Fitting a nanobody to a mixed surface on RadC

A binder at this site on the DNA repair protein RadC faces a surface where greasy leucine, isoleucine and proline side chains lie among acidic groups and exposed backbone. Covering the greasy parts can be favorable, but polar groups buried along with them need partners to replace the water they lose.

Target sequence: MKTEKYYSKIGELPKNERPRELLFEHGPEYLSDQQLIAIMLGSGTRGNDVMKLSEAVLEIYQKNPVEIIEPDRFCDIDGLGAAKAAQLSAALEFARRRMMPSTKRISSPADAVPLLFHYASCRKEHFLCISLNGAHEVIAVRVVSIGTLNRTLVHPREVFTDPLADTANGIICAHNHPSGNTEPSREDIELTERLREAGILLGINLLDHLIISETGYYSFLENGLL

Starting nanobody: QVQLVESGGGLVQSGDSLRLSCTASGRISTLYSMGWYRQAPGKRRELVADIISGGSTNYADSVKGRFTISRDNTKDTVYLQMNSLKPEDTAVYYCNAQAYWDREKYWGKGTQVTVSS

Folding the sequences together gives this model.
Amino acid sequence: MKTEKYYSKIGELPKNERPRELLFEHGPEYLSDQQLIAIMLGSGTRGNDVMKLSEAVLEIYQKNPVEIIEPDRFCDIDGLGAAKAAQLSAALEFARRRMMPSTKRISSPADAVPLLFHYASCRKEHFLCISLNGAHEVIAVRVVSIGTLNRTLVHPREVFTDPLADTANGIICAHNHPSGNTEPSREDIELTERLREAGILLGINLLDHLIISETGYYSFLENGLL
Amino acid sequence: QVQLVESGGGLVQSGDSLRLSCTASGRISTLYSMGWYRQAPGKRRELVADIISGGSTNYADSVKGRFTISRDNTKDTVYLQMNSLKPEDTAVYYCNAQAYWDREKYWGKGTQVTVSS
Repeated sequence: MKTEKYYSKIGELPKNERPRELLFEHGPEYLSDQQLIAIMLGSGTRGNDVMKLSEAVLEIYQKNPVEIIEPDRFCDIDGLGAAKAAQLSAALEFARRRMMPSTKRISSPADAVPLLFHYASCRKEHFLCISLNGAHEVIAVRVVSIGTLNRTLVHPREVFTDPLADTANGIICAHNHPSGNTEPSREDIELTERLREAGILLGINLLDHLIISETGYYSFLENGLL
Repeated sequence: QVQLVESGGGLVQSGDSLRLSCTASGRISTLYSMGWYRQAPGKRRELVADIISGGSTNYADSVKGRFTISRDNTKDTVYLQMNSLKPEDTAVYYCNAQAYWDREKYWGKGTQVTVSS
């Protein structure tokens, strides 16, 4: 019977198969996003283990990471019922409130980094825009594009459409490099100049461009490139 | 309301060195640039050196190679090491600072540097 071999092998399974144990042993920063979601969901459902459900949830955040909190946005996930959708929604809303105060004022590039830190570990490049009012208070944080970016395809109209609707006074743009390297490429520098020039014409200042990673950030402004 | 307090000025002889320091206090928005200007009697205030938060420096031609600006961002303090001083370096030295995305510069009250021949 497989029972004896099954029990003897379970204790040697990879650590990523036991998210709660890994969290207590190494802390929350050790876990993958999928593992964190698995803990928030608690358990699977009939026909769907918790890791499978967590993967489906994570896929939604690949597309729309900041704005997906409402429980009905998870309705299409097979096996994720109302109770688990509510649990996930409540946890995410609580975390959002703790991380993004409604009146956050940006006084330096470092003040903007916490708003973007979730994207630092993403496997795909995310190009982001923070809209600011005249008092440098955050109006919105938005993903402009996702995926390996051809910098010639990030167009000022895509960056500035929503800030114009916000009546923003300025913006901070940001992106991550999947490698974790924060040094700007030549393409990053050329894009930044195009966005700066467009911002001048539109009356919406490009205050900075940030390249973010898990360990830090690069600011074009702080390094004299903006 | 940012206050800048300079120190380190004084009377020295030609060829001597001085080190100026300036500490910002008050309601400090994170400072982008800090620097030093000077004004000799009967002359306009001129830039001596400045340094931005990422470490890039700029120097007036008249002081390159003799003066070194440095900055401690954790203390909001800027330093000016002045070597090989000349009588023409005699001036009131003013600290300045500027916050991120702010046109207004903040000024210290100045410290006198006098270099005798």

Residues are numbered sequentially along each chain, without an antibody numbering scheme. All structures here were predicted, and each effect reflects a computed assessment of the interface rather than a measurement. Every candidate was built on the best design so far, the incumbent, and compared with it. Changes always refer to the nanobody.

The first candidate combined I52->V + S53->L + G54->N in CDR2. I52 had grazed target residues L221 through G224, S53 had brushed E222, and G54 had shared a backbone hydrogen bond with E222. Predicted affinity fell sharply. No reliable binding pose emerged, so the loss could not be traced to any one change.

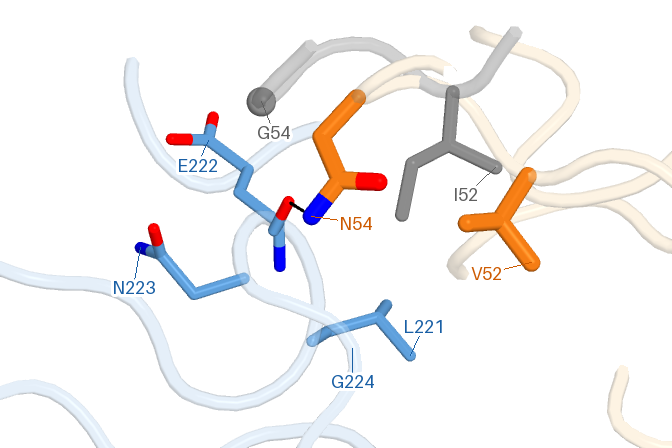
I52->V and G54->N beside target L221 through G224, with old side chains gray, new ones orange and target residues blue. These views use one predicted model apiece and draw its polar contacts as dashes; the text goes by what most predictions agree on, which may be fewer bonds.

Next came W101->Y in CDR3. The tryptophan had lain against target I106 through P109, H136, L207 and L221, and hydrogen bonded to the L207 backbone. The change was predicted to be damaging. Tyrosine reached I172 and hydrogen bonded to D208, but gave up H136 and the L207 bond. In this setting, the new bond apparently did not repay the loss of the larger ring.

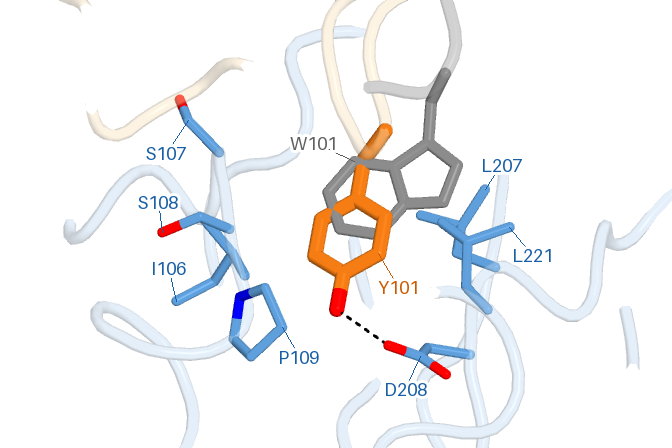
W101->Y among target I106 through P109, L207, D208 and L221.

S29->K + Y32->W + I52->Q spanned CDR1 and CDR2. S29 had no stable contact, Y32 rested on target L221 and hydrogen bonded to its backbone, and I52 only skimmed the surface. The set was predicted to be severely damaging, and left no trustworthy pose from which to explain why.

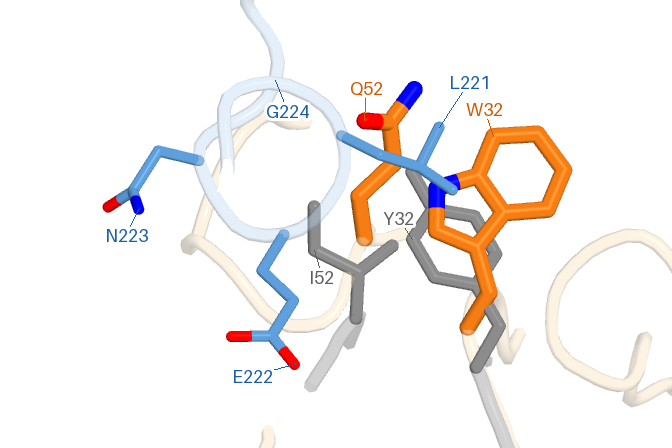
Y32->W and I52->Q near target L221 through G224.

Y100->F removed a hydroxyl from CDR3, where the tyrosine had touched target S108, P109, L221 and E222 and hydrogen bonded to E222. This was predicted to be tolerated, with no clear gain, so the starting design stayed. Phenylalanine kept the same packing, although the E222 bond and the bond from binder Y32 to L221 disappeared. The ring probably mattered more than its hydroxyl.

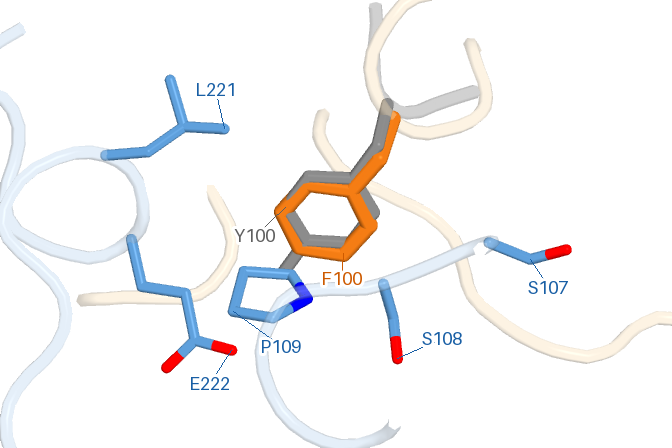
Y100->F beside target S107 through P109, L221 and E222.

I52->F put an aromatic ring where isoleucine had made only glancing contact with target L221 through G224. Predicted affinity rose, and this candidate became the incumbent. F52 settled against N223 and G224, suggesting that a longer, flatter side chain could cover surface that isoleucine scarcely reached. Elsewhere, binder R103 gained a hydrogen bond to target N205, while Y32 lost its bond to L221.

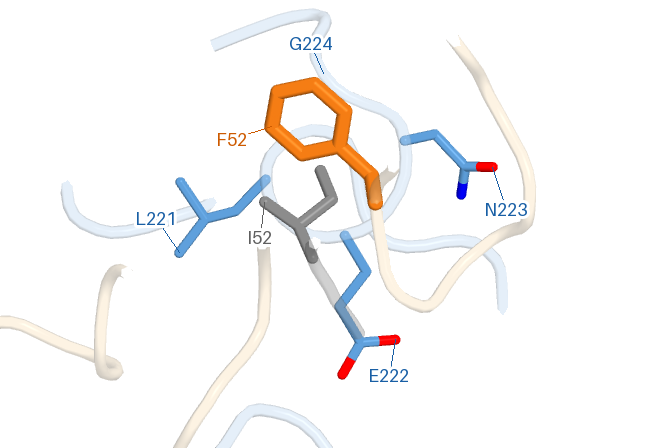
I52->F against target L221 through G224.

S33->V + S53->R + W101->F touched all three CDRs. S33 had no regular partner and S53 barely met target E222, whereas W101 filled the patch around I106, L207 and L221, now hydrogen bonding to the I106 backbone. The combination was predicted to be damaging. V33 stayed out of contact, and R53 gained a salt bridge and backbone bond with E222, but binder Y100 lost its hold on that glutamate. F101 retained only I106, H136, I172 and L207. This shrunken footprint was a plausible cause, though it was not isolated.

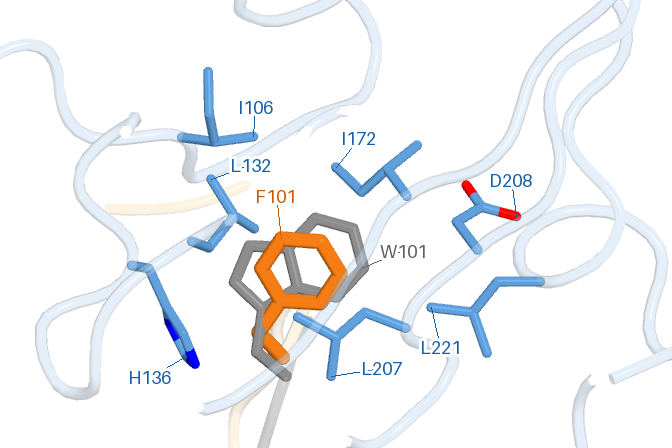
W101->F with target I106, L132, H136, I172, L207, D208 and L221.

T30->L + W101->Y paired a CDR1 threonine, which had no lasting contact in the incumbent, with the broadly packed tryptophan. Together they were predicted to be advantageous, and both were carried forward. L30 made no lasting contact either. Y101 kept most of the packing and hydrogen bonded to target D208, while its backbone bonded to S107 and H136. Binder D102 also gained a salt bridge to target R105, although R103 let go of N205. Tyrosine alone had hurt the starting design, so its setting seemed to matter, perhaps through F52, L30 or both.

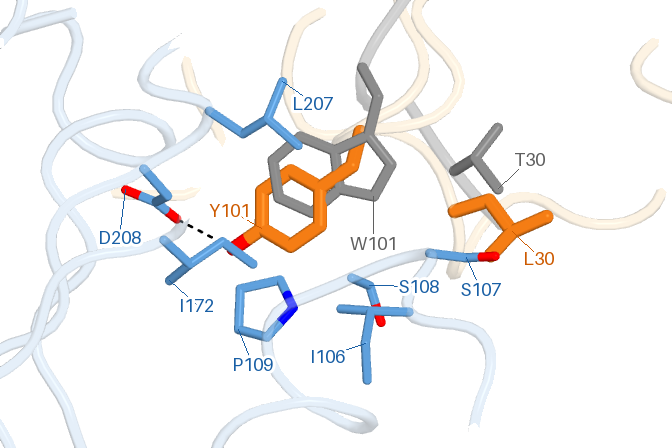
W101->Y and T30->L, with target I106 through P109, I172, L207 and D208.

In F52->S + G54->T + Y101->W, the outgoing residues had supplied packing on target G224, a backbone bond to E222, and the extensive contacts around S107 and D208, respectively. Predicted affinity fell steeply, and no dependable pose remained. Tryptophan had served at 101 before, which cast suspicion on the CDR2 changes without settling the matter.

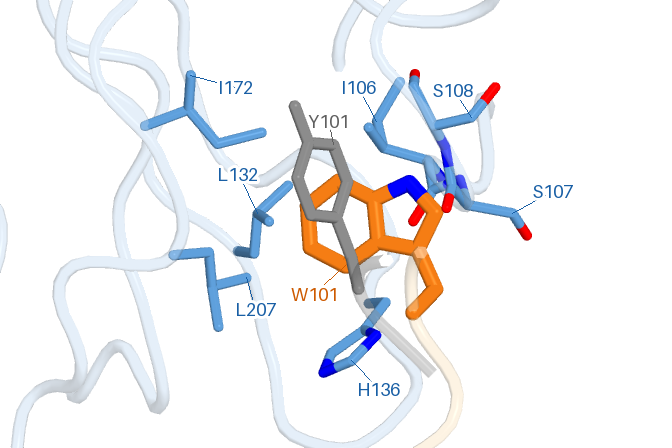
Y101->W overlaid on the incumbent's pose, with target I106 through S108, L132, H136, I172 and L207.

S56->L replaced a CDR2 serine that had hydrogen bonded to the backbone of target N223. Predicted affinity held roughly level, and the serine was kept. Leucine leaned on N223 instead, apparently trading a polar contact for a nonpolar one of similar worth.

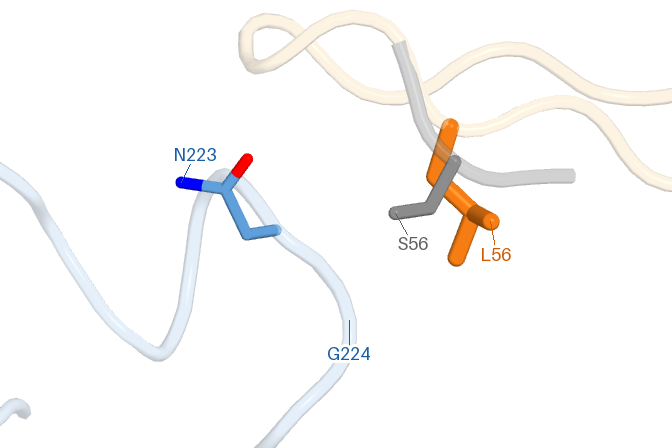
S56->L beside target N223 and G224.

Y32->F + Y101->D altered the tyrosine resting on target L221 and the one spread across the patch around D208. The pair was predicted to be highly damaging, with no credible pose. Aspartate would strip away the ring and put a negative charge near D208 and hydrophobic side chains. That was a likely cost, though the share due to F32 remained unknown.

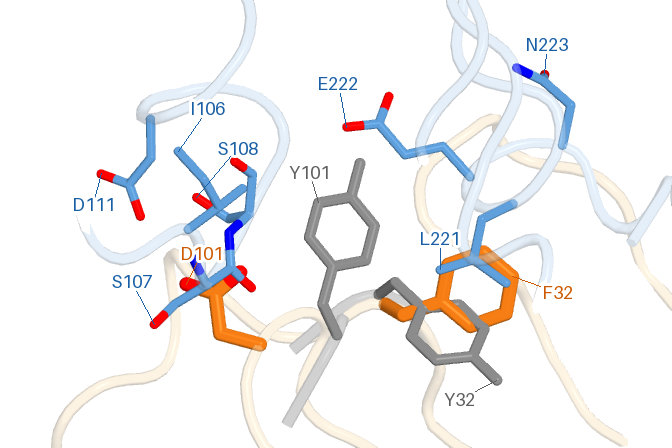
Y101->D and Y32->F overlaid on the incumbent's pose, with target I106 through S108, D111 and L221 through N223.

S53->R + N58->K + D102->S made the nanobody more positive. S53 had brushed target E222, N58 had no consistent partner, and D102 had formed a salt bridge with R105 and a hydrogen bond with S107. Predicted affinity rose, making this the new incumbent. R53 lay along E222 and shared a backbone bond with it, K58 hydrogen bonded to the G224 backbone, and F52 regained contact with N223. S102 merely grazed H136. A closer CDR2 fit may have outweighed the lost salt bridge, but no single change could claim the gain.

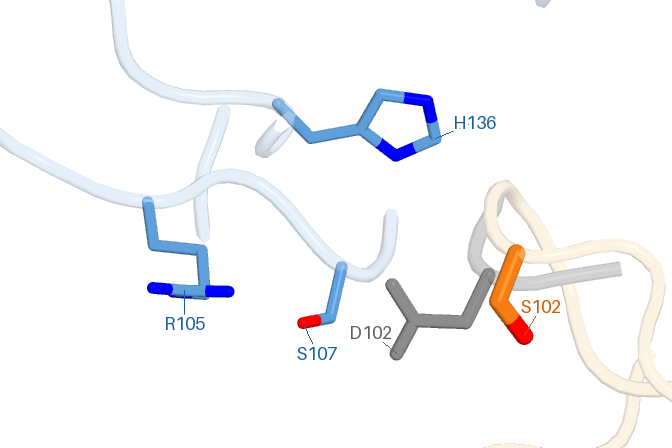
D102->S near target R105, S107 and H136.

Y32->F + F52->I + R103->H changed residues that had, in turn, rested on target L221, covered N223 and G224, and hydrogen bonded to the L207 backbone. A large fall in predicted affinity followed. F32 still touched L221, but I52 made only faint contact and H103 had no stable partner. Binder S56 and K58 lost their bonds to the target backbone, as did Y101 with S107. The loosening of CDR2 fitted the earlier evidence for phenylalanine at 52, although the other changes may have contributed.

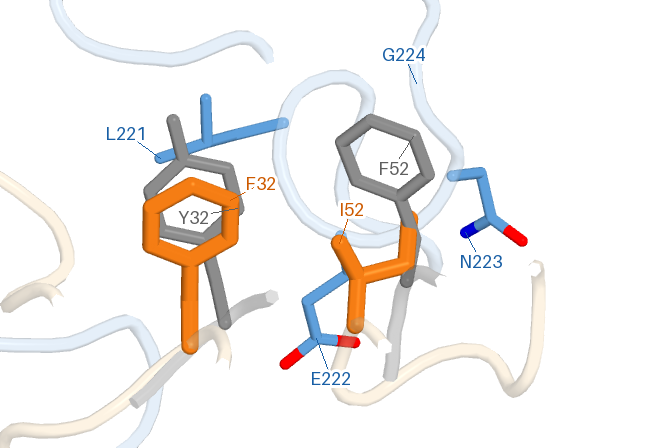
F52->I and Y32->F beside target L221 through G224.

G54->R added a long, charged side chain where glycine had offered only its backbone bond to target E222. The change was predicted to be tolerated but brought no clear benefit, so it was not kept. Arginine preserved that bond, packed against E222 and N223, formed a salt bridge with E222 and hydrogen bonded to Y217. The cost of desolvating and ordering a flexible side chain may have cancelled these gains.

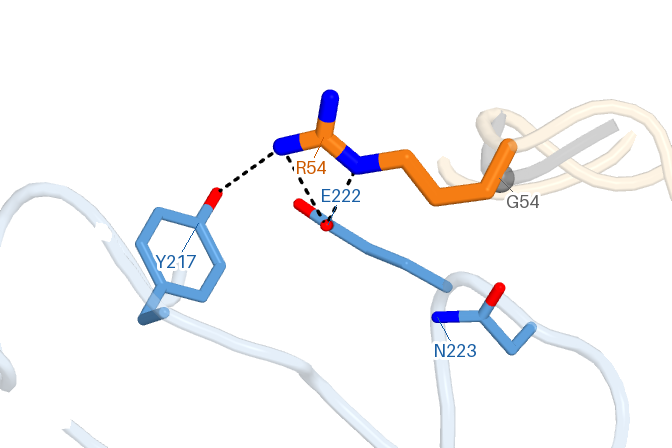
G54->R with target Y217, E222 and N223.

Y101->F removed the hydroxyl from the ring lying across target I106, L207 and their neighbors, where the tyrosine had hydrogen bonded to D208 and, through its backbone, to S107. Predicted affinity fell. Phenylalanine touched the same residues but made neither bond, suggesting that packing alone fell short here.

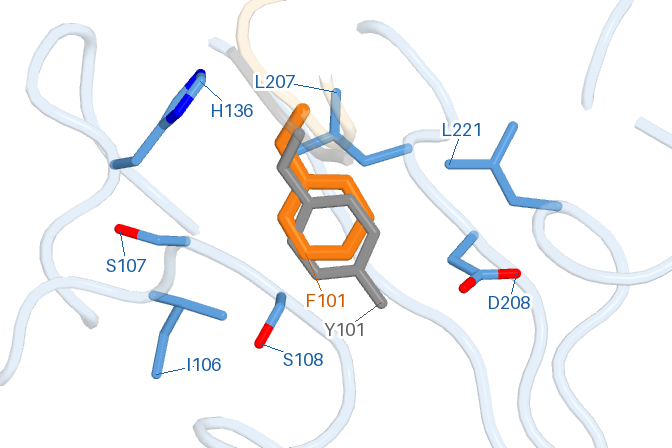
Y101->F among target I106 through S108, H136, L207, D208 and L221.

The best design overall was therefore the eleventh candidate, carrying T30->L + I52->F + S53->R + N58->K + W101->Y + D102->S. Its interface was modelled with confidence, and its predicted affinity was far above that of the start.

Final nanobody: QVQLVESGGGLVQSGDSLRLSCTASGRISLLYSMGWYRQAPGKRRELVADIFRGGSTKYADSVKGRFTISRDNTKDTVYLQMNSLKPEDTAVYYCNAQAYYSREKYWGKGTQVTVSS

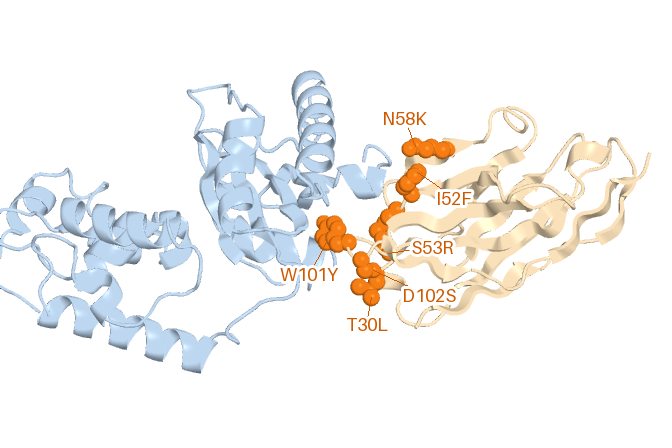
The whole final complex, with the target pale blue, the binder pale orange and side chains that differ from the start as orange spheres.

The predictions favored a binder that held two neighboring parts of this target. On the patch around target I106, P109, I172 and L207, binder position 101 wanted an aromatic ring with a hydrogen bond donor: tyrosine reaching D208 in the final setting, though tryptophan did better at the start. Position 100 covered target S108 and P109, and its hydroxyl appeared dispensable. Along target L221 through G224, the predictions favored phenylalanine at 52, supported by backbone bonds from 53 and 54 and polar contacts from 56 and 58. Positions 54 and 56 accepted larger side chains without reward.

The choices to avoid were phenylalanine at 101 and, on evidence from combined changes, aspartate there or smaller side chains at 52. Binder Y32 and R103 were best left alone, since they were replaced only in combinations that fared poorly. Added salt bridges to target E222 did not by themselves raise predicted affinity, and well-seated rings with partners for nearby polar groups were the better guide.